Biochemist: The target is a bacterial nitrite transporter, possibly just one domain of it: MIDHNKYLAGRYLEGGRVWPFVDCYGLVLEVRRDLGLPDWPEWADIRAGDGSMVEVAGKWFPTLTPCEPEEGALIALYQGSEMRHVGVVVRCGASLEAMEITQKQRTICLPLHRLKRRFVRVEYYK

The starting design is an 86-residue minibinder: NFKRRLKRRFDAGKGRMSPLAQELVRQFMRHLVNMVERGRVNEKTIREAEEIKEEIVEVVRAAGDNATVPREVLEEAIRAFKAELQ

Folding the sequences together gives this model.
Amino acid sequence: MIDHNKYLAGRYLEGGRVWPFVDCYGLVLEVRRDLGLPDWPEWADIRAGDGSMVEVAGKWFPTLTPCEPEEGALIALYQGSEMRHVGVVVRCGASLEAMEITQKQRTICLPLHRLKRRFVRVEYYK
Amino acid sequence: NFKRRLKRRFDAGKGRMSPLAQELVRQFMRHLVNMVERGRVNEKTIREAEEIKEEIVEVVRAAGDNATVPREVLEEAIRAFKAELQ
Repeated sequence: MIDHNKYLAGRYLEGGRVWPFVDCYGLVLEVRRDLGLPDWPEWADIRAGDGSMVEVAGKWFPTLTPCEPEEGALIALYQGSEMRHVGVVVRCGASLEAMEITQKQRTICLPLHRLKRRFVRVEYYK
Repeated sequence: NFKRRLKRRFDAGKGRMSPLAQELVRQFMRHLVNMVERGRVNEKTIREAEEIKEEIVEVVRAAGDNATVPREVLEEAIRAFKAELQ
């Protein structure tokens, strides 16, 4: 069971992979680690907005299992034709929520249905 | 040129930093390079960089590692970052 208060201490750092300094994907990895899920590649050189995240997603996501929302699943968030951001599904009481971290905001959680107000397409992977 | 300056500074201090400190400093420098490449060098991003530096130093110190060398390297990286502002 994960301690949600831990994630409030996250600090956004592009390419960050060492807690509490993480980027959007670094947060996914930290949550997965805390849940005891199998390790995923760190992709330490990906950067949001320069195409490297889209390139890695295009090659790596097909090796993952598309799923319905479940605790620990990666959330792929698309704007236009390209993936722009990732988050992770967390359990909050009886419900599942999206947890994400951005440069403008620290860690936030929101109901999954709110994601489609901000993004054209939302996909989940395990 | 900026990226090369930071790499030179990192390499000069690398042997005197713990593995944790090395990784945090490397990630910090990557962050600064990204900001320079995107034209985001301003008073706000400089202030944020100073805050992140203090947080990194505290994480290194709390781990029981030497924080003096990483602090010096981070401070030099921020000076170089500020110089990109003109």

Where do they meet?

Structural biologist: Mostly along the target's loops. Binder helices 2 and 3 cover a hydrophobic patch made of target Leu13, Val18, Pro20 and Phe21, with the target's charged Arg11, Glu14 and Arg47 around it. Nothing here comes from an assay: the structures and all effects on binding are computed predictions.

Biochemist: Take M35L/R38K/N66D. What happens?

Structural biologist: On helix 2, Met35 grazes target Glu14 and Gln103, while Arg38 forms a salt bridge with Glu14 and a hydrogen bond to the target's Ala48 backbone. Asn66, in a binder loop, has no lasting contact. The variant is about level with the start, which stays. Lys38 loses both polar interactions, suggesting they contribute little here.

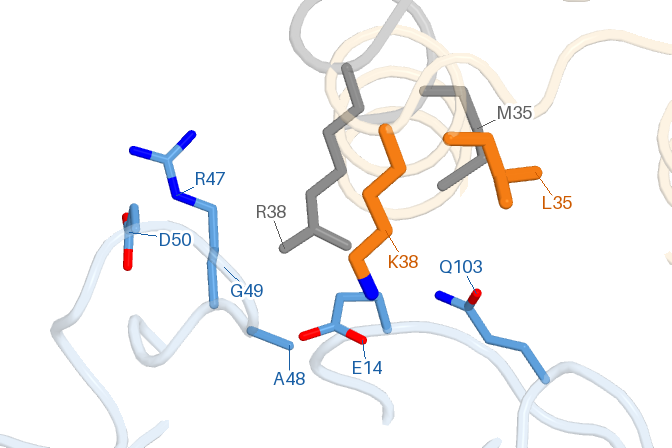
R38K and M35L near target Glu14, Ala48 and Gln103, with old side chains gray, new ones orange and target residues blue. In every panel, a dashed line is a polar contact in that particular model; only those that persist from model to model count as bonds in the text.

Biochemist: What about Q27M?

Structural biologist: Gln27, on helix 2, rests against target Gly16 and hydrogen-bonds to the Arg17 backbone. The variant is predicted to bind far better and becomes the current lead. Methionine gives up that bond but reaches target Leu13 and Phe21, so burying more of the hydrophobic patch probably repays the loss.

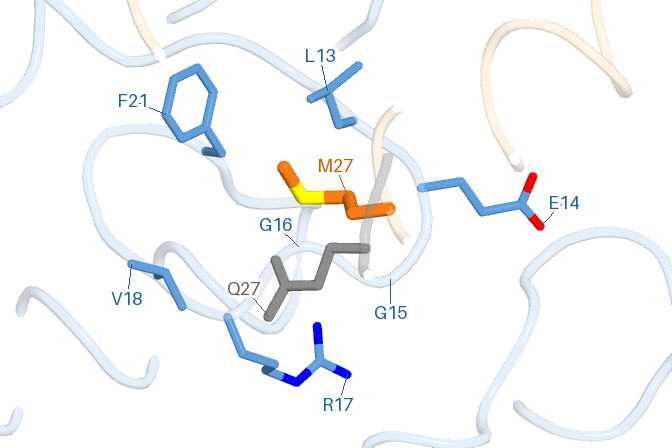
Q27M among target Leu13, Gly16, Arg17 and Phe21.

Biochemist: With Met27 in place, what does E55T do?

Structural biologist: Glu55, on helix 3, pairs with target Arg11 and lies against Phe21. This mutation is predicted to destabilize the complex greatly. Threonine keeps the Phe21 contact, but the salt bridge goes, and binder Ile52 also loses Arg11. The short side chain may leave that arginine poorly covered.

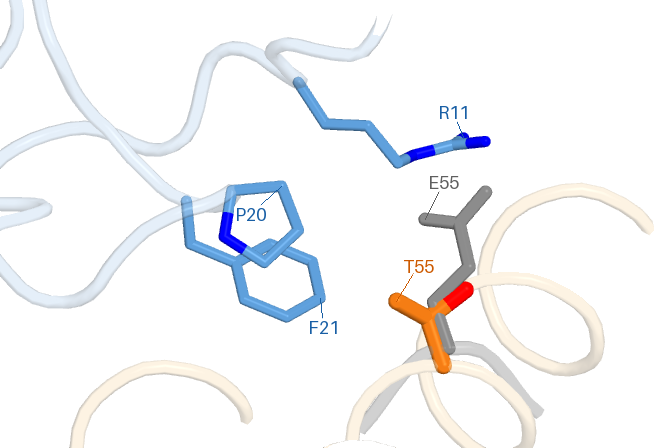
E55T beside target Arg11, Pro20 and Phe21.

Biochemist: And E23R/M27E/I56M?

Structural biologist: Binder Glu23 touches target Val18, Met27 spans Leu13, Gly16 and Phe21, and binder Ile56 meets Phe21. Predicted binding is essentially unchanged, so the current lead stays. Arg23 adds a salt bridge to target Glu42, Glu27 recovers the Arg17 backbone bond, and Met56 retains Phe21. Polar gains may offset the lost packing.

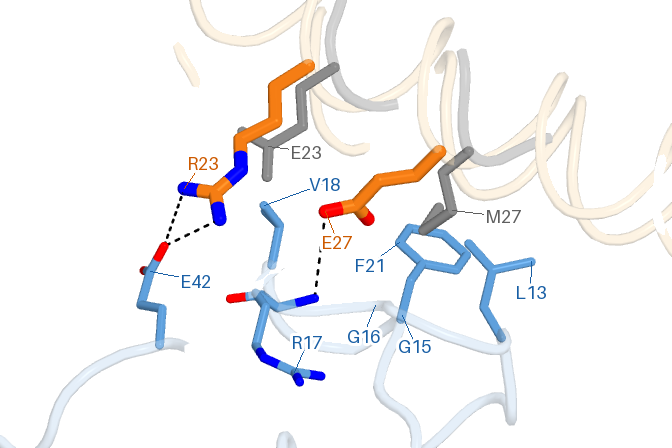
M27E and E23R with target Gly16, Arg17, Val18 and Glu42.

Biochemist: How does L20D/R30E/R61E fare?

Structural biologist: On helix 2, Leu20 brushes target Val18 and Arg30 lies against target Arg47 despite their like charges. Arg61, on helix 3, has no steady partner. The variant is far inferior by the score, even though Glu30 makes a salt bridge with Arg47. Asp20 loses touch with the target, which may be the cost, but the mutations aren't separated.

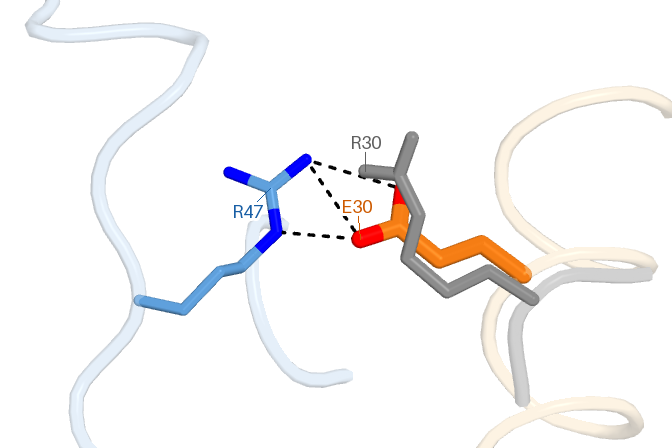
R30E next to target Arg47.

Biochemist: What is predicted for E55W?

Structural biologist: It replaces the glutamate that contacts target Arg11 and Phe21, and is predicted to bind far worse. The binder can't be placed reliably, so contacts offer no explanation. That the indole is too bulky is only a guess.

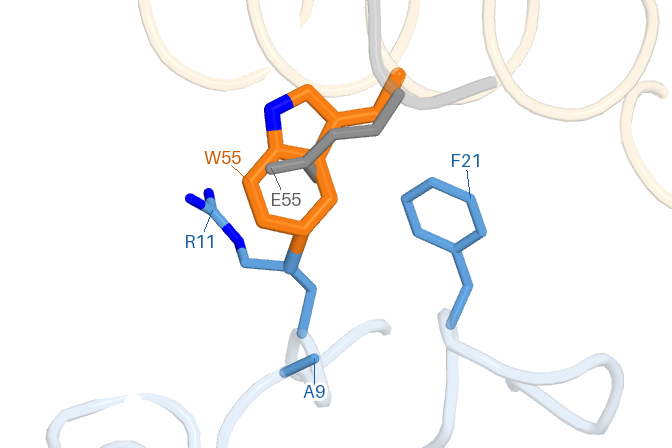
E55W with target Ala9, Arg11 and Phe21.

Biochemist: And L20A on its own?

Structural biologist: Leu20 has only that glancing contact with target Val18. Shortening it is predicted to destabilize the complex severely. Ala20 makes no lasting contact, and packing changes elsewhere, with binder Ile52 losing target Arg11. Bulk here may help seat helix 2, though the contacts hardly explain so large an effect.

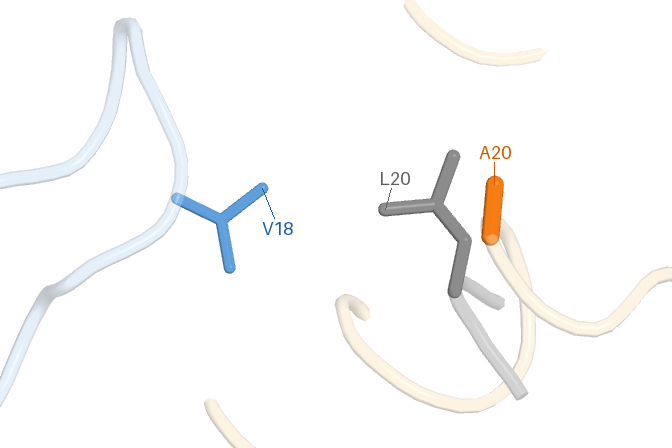
L20A beside target Val18.

Biochemist: What comes of H31Y/R38K/V59T?

Structural biologist: Binder His31 leans on target Leu13, Arg38 pairs with Glu14, and Val59, on helix 3, meets target Phe21. This variant is inferior by the score. Tyr31 and Lys38 keep those partners, but Thr59 only skims Pro20 and Phe21. A hydroxyl may suit that nonpolar surface poorly, although any of the mutations could contribute.

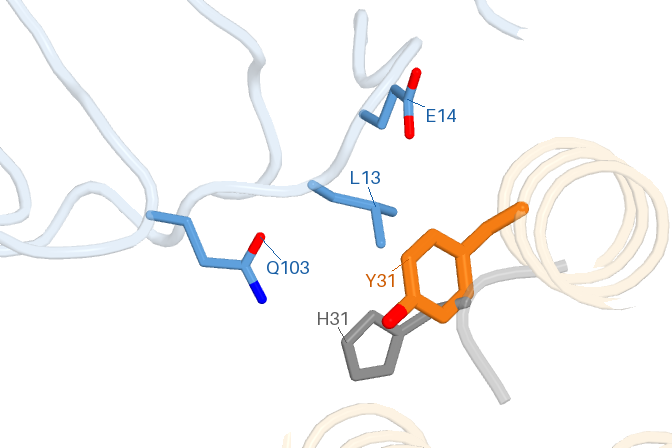
H31Y near target Leu13, Glu14 and Gln103.

Biochemist: How about L20Y?

Structural biologist: Again the leucine at the edge of target Val18 is replaced. The mutation is predicted to stabilize the complex and joins Met27 in the current lead. Tyr20 lies against Val18 and hydrogen-bonds to the target's Trp19 backbone. The binder shifts, and Met27 also reaches Val18. Tyrosine probably suits this loop by offering both a nonpolar ring and a partner for exposed backbone.

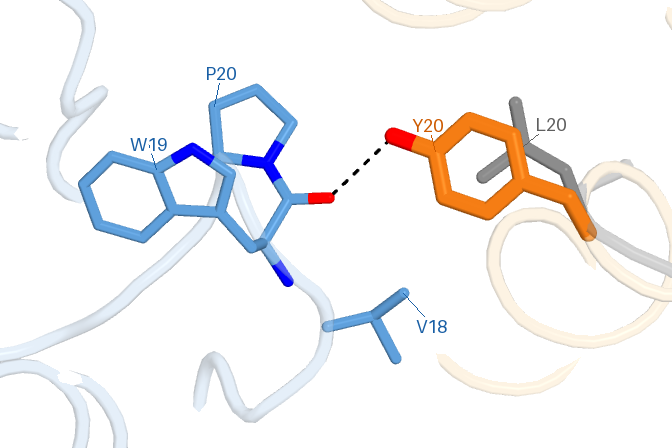
L20Y with target Val18, Trp19 and Pro20, the old binder superimposed on the new pose.

Biochemist: From there, what does H31W/R38K/V59A do?

Structural biologist: Binder His31 contacts target Leu13, Arg38 meets Glu14 and Arg47, and Val59 now covers Pro20 and Phe21. The variant is predicted to bind worse. Trp31 keeps Leu13 and Lys38 keeps Glu14, but Ala59 scarcely reaches its partners, and binder Glu58 loses a salt bridge to target Arg11. Thinner packing at 59 is again plausible, but so is a cost from enlarging residue 31.

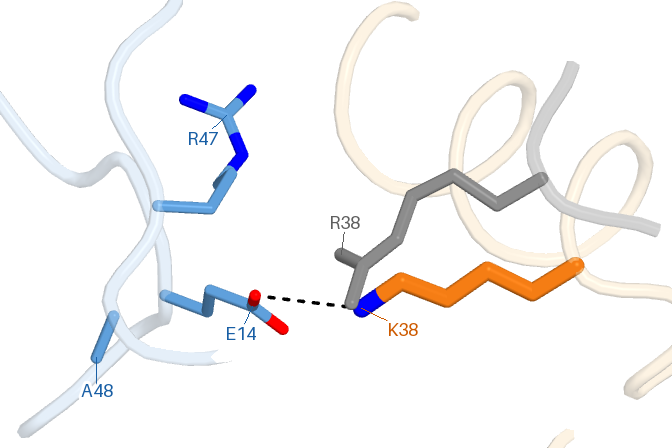
R38K near target Glu14, Arg47 and Ala48.

Biochemist: And E23D/M27Q/E55Y?

Structural biologist: Binder Glu23 touches target Val18; Met27 covers Leu13, Gly16, Val18 and Phe21; and Glu55, in this pose, just rests on Phe21. The combination is superior by the score and becomes the current lead. Asp23 keeps Val18. Gln27 retains all the methionine's partners except Phe21 and hydrogen-bonds to the backbone of target Arg17 and Val18. Tyr55 lies across target Arg11, Pro20 and Phe21 and bonds to the Ala9 backbone. Combining packing with backbone hydrogen bonds probably helps, though no single mutation can take the credit.

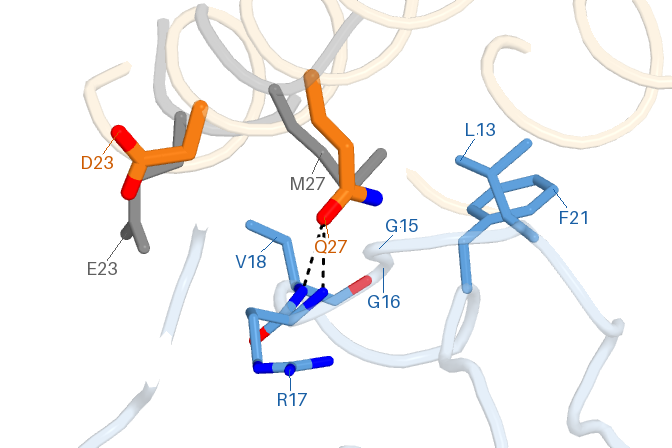
M27Q and E23D among target Leu13, Gly16, Arg17 and Val18.

Biochemist: What does R38K do by itself?

Structural biologist: Binder Arg38 pairs with target Glu14 while sitting near the positive Arg47. The variant ties, more or less, with the current lead, so arginine stays. Lysine preserves the salt bridge, suggesting that either cation serves and that the earlier losses involving R38K came from its companions.

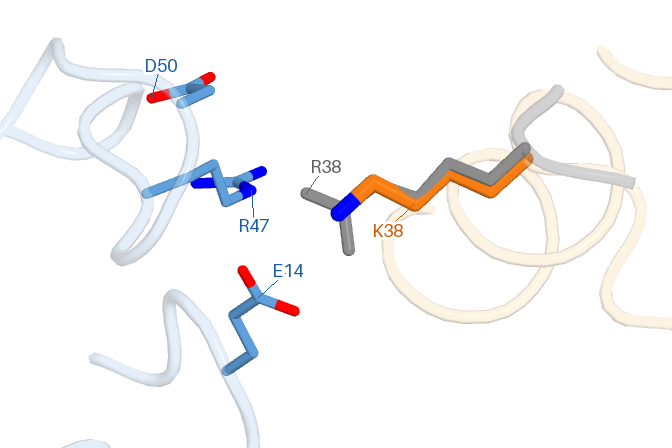
R38K with target Glu14, Arg47 and Asp50.

Biochemist: And reversing a charge with D23R?

Structural biologist: Asp23, on helix 2, sits against target Val18. Predicted stability hardly moves, and aspartate is retained. Arg23 keeps that contact and adds a salt bridge to target Glu42. Such a pair, if exposed, may barely repay the cost of displacing water and ordering a long side chain.

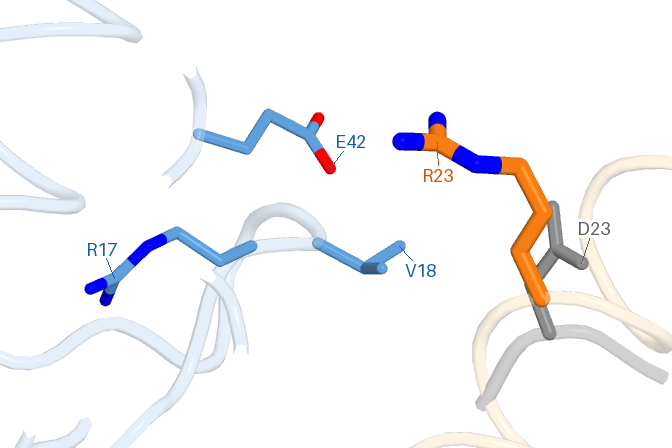
D23R near target Arg17, Val18 and Glu42.

Biochemist: What about Y55I?

Structural biologist: Binder Tyr55 bonds to the target's Ala9 backbone and covers Arg11, Pro20 and Phe21. The variant is predicted to bind about as well, leaving the current lead unchanged. Isoleucine loses the hydrogen bond and Pro20 but still contacts Arg11 and Phe21, so the bond appears dispensable when the packing fits.

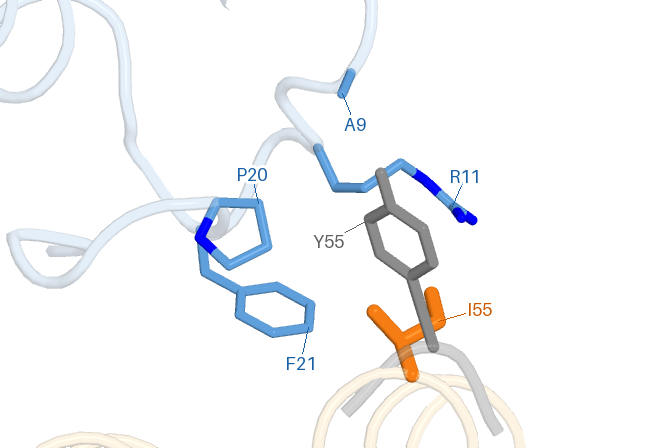
Y55I beside target Ala9, Arg11, Pro20 and Phe21.

Biochemist: How does D23G/N34Q/Y55W compare?

Structural biologist: Binder Asp23 touches target Val18, Asn34 grazes Arg47, and Tyr55 spans Ala9, Arg11, Pro20 and Phe21. By the score, this variant is much inferior. Gln34 gains a hydrogen bond to Arg47, but Gly23 nearly loses Val18, and Trp55 keeps only Arg11 and Phe21. Glycine may weaken helix 2, and tryptophan also fares badly in E55W, but their shares are unknown.

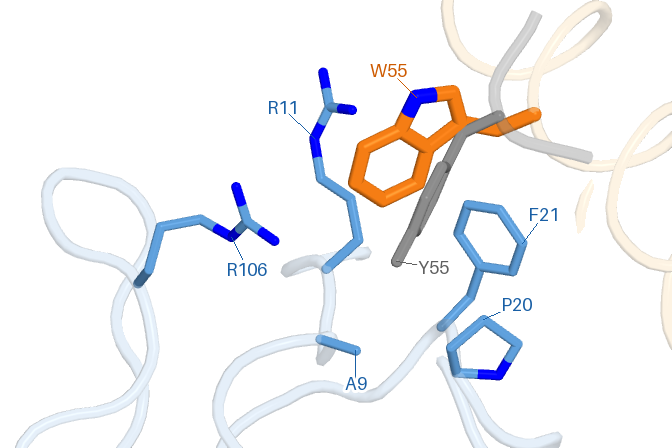
Y55W with target Ala9, Arg11, Pro20, Phe21 and Arg106.

Biochemist: And Y55M?

Structural biologist: It removes the same tyrosine, with its bond to target Ala9 and its ring over Arg11, Pro20 and Phe21. The mutation is predicted to destabilize the complex and is not kept. Methionine touches Arg11 and Phe21 just as isoleucine does, so the partners don't explain the difference. Its flexible chain may cost more to hold still.

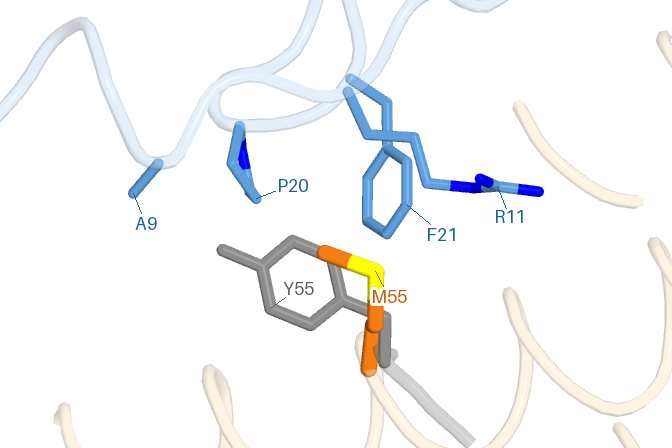
Y55M beside target Ala9, Arg11, Pro20 and Phe21.

Biochemist: Which design comes out best overall?

Structural biologist: The one carrying L20Y/E23D/E55Y relative to the start, with position 27 back at glutamine. It is predicted to bind far better than the starting design, and its interface is modelled with confidence: NFKRRLKRRFDAGKGRMSPYAQDLVRQFMRHLVNMVERGRVNEKTIREAEEIKEYIVEVVRAAGDNATVPREVLEEAIRAFKAELQ

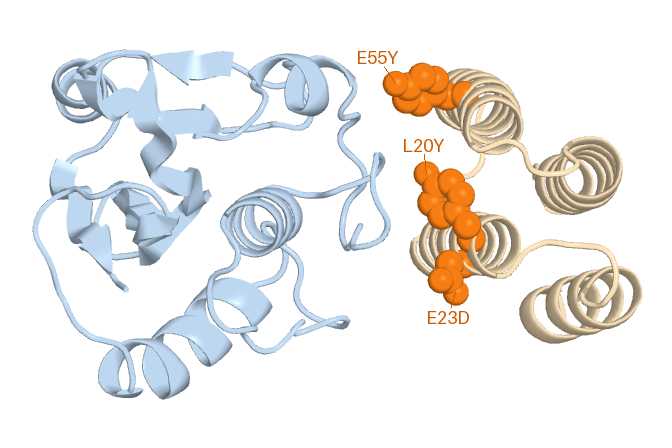
The whole final complex, with the target pale blue, the binder pale orange and side chains that differ from the start as orange spheres.

Biochemist: So what does this target want from a binder?

Structural biologist: The predictions favor covering its hydrophobic loop residues while hydrogen-bonding to the nearby backbone. On binder helix 2, that means tyrosine at 20 against target Val18, supported by binder Leu24 and His31. Position 27 depends on context: methionine is far ahead in the starting design, yet glutamine serves in the best one.

On helix 3, they favor tyrosine or isoleucine at 55 against target Arg11 and Phe21, with binder Ile52, Ile56 and Val59 covering target Phe21 and Pro20. Charged positions are more forgiving: 38 takes arginine or lysine, 23 takes either charge, and an added salt bridge need not improve predicted binding.

They argue against alanine at 20 and threonine, tryptophan or methionine at 55. Aspartate at 20, glycine at 23, larger rings at 31 and smaller or polar residues at 59 are also suspect, though that evidence comes only from combined mutations.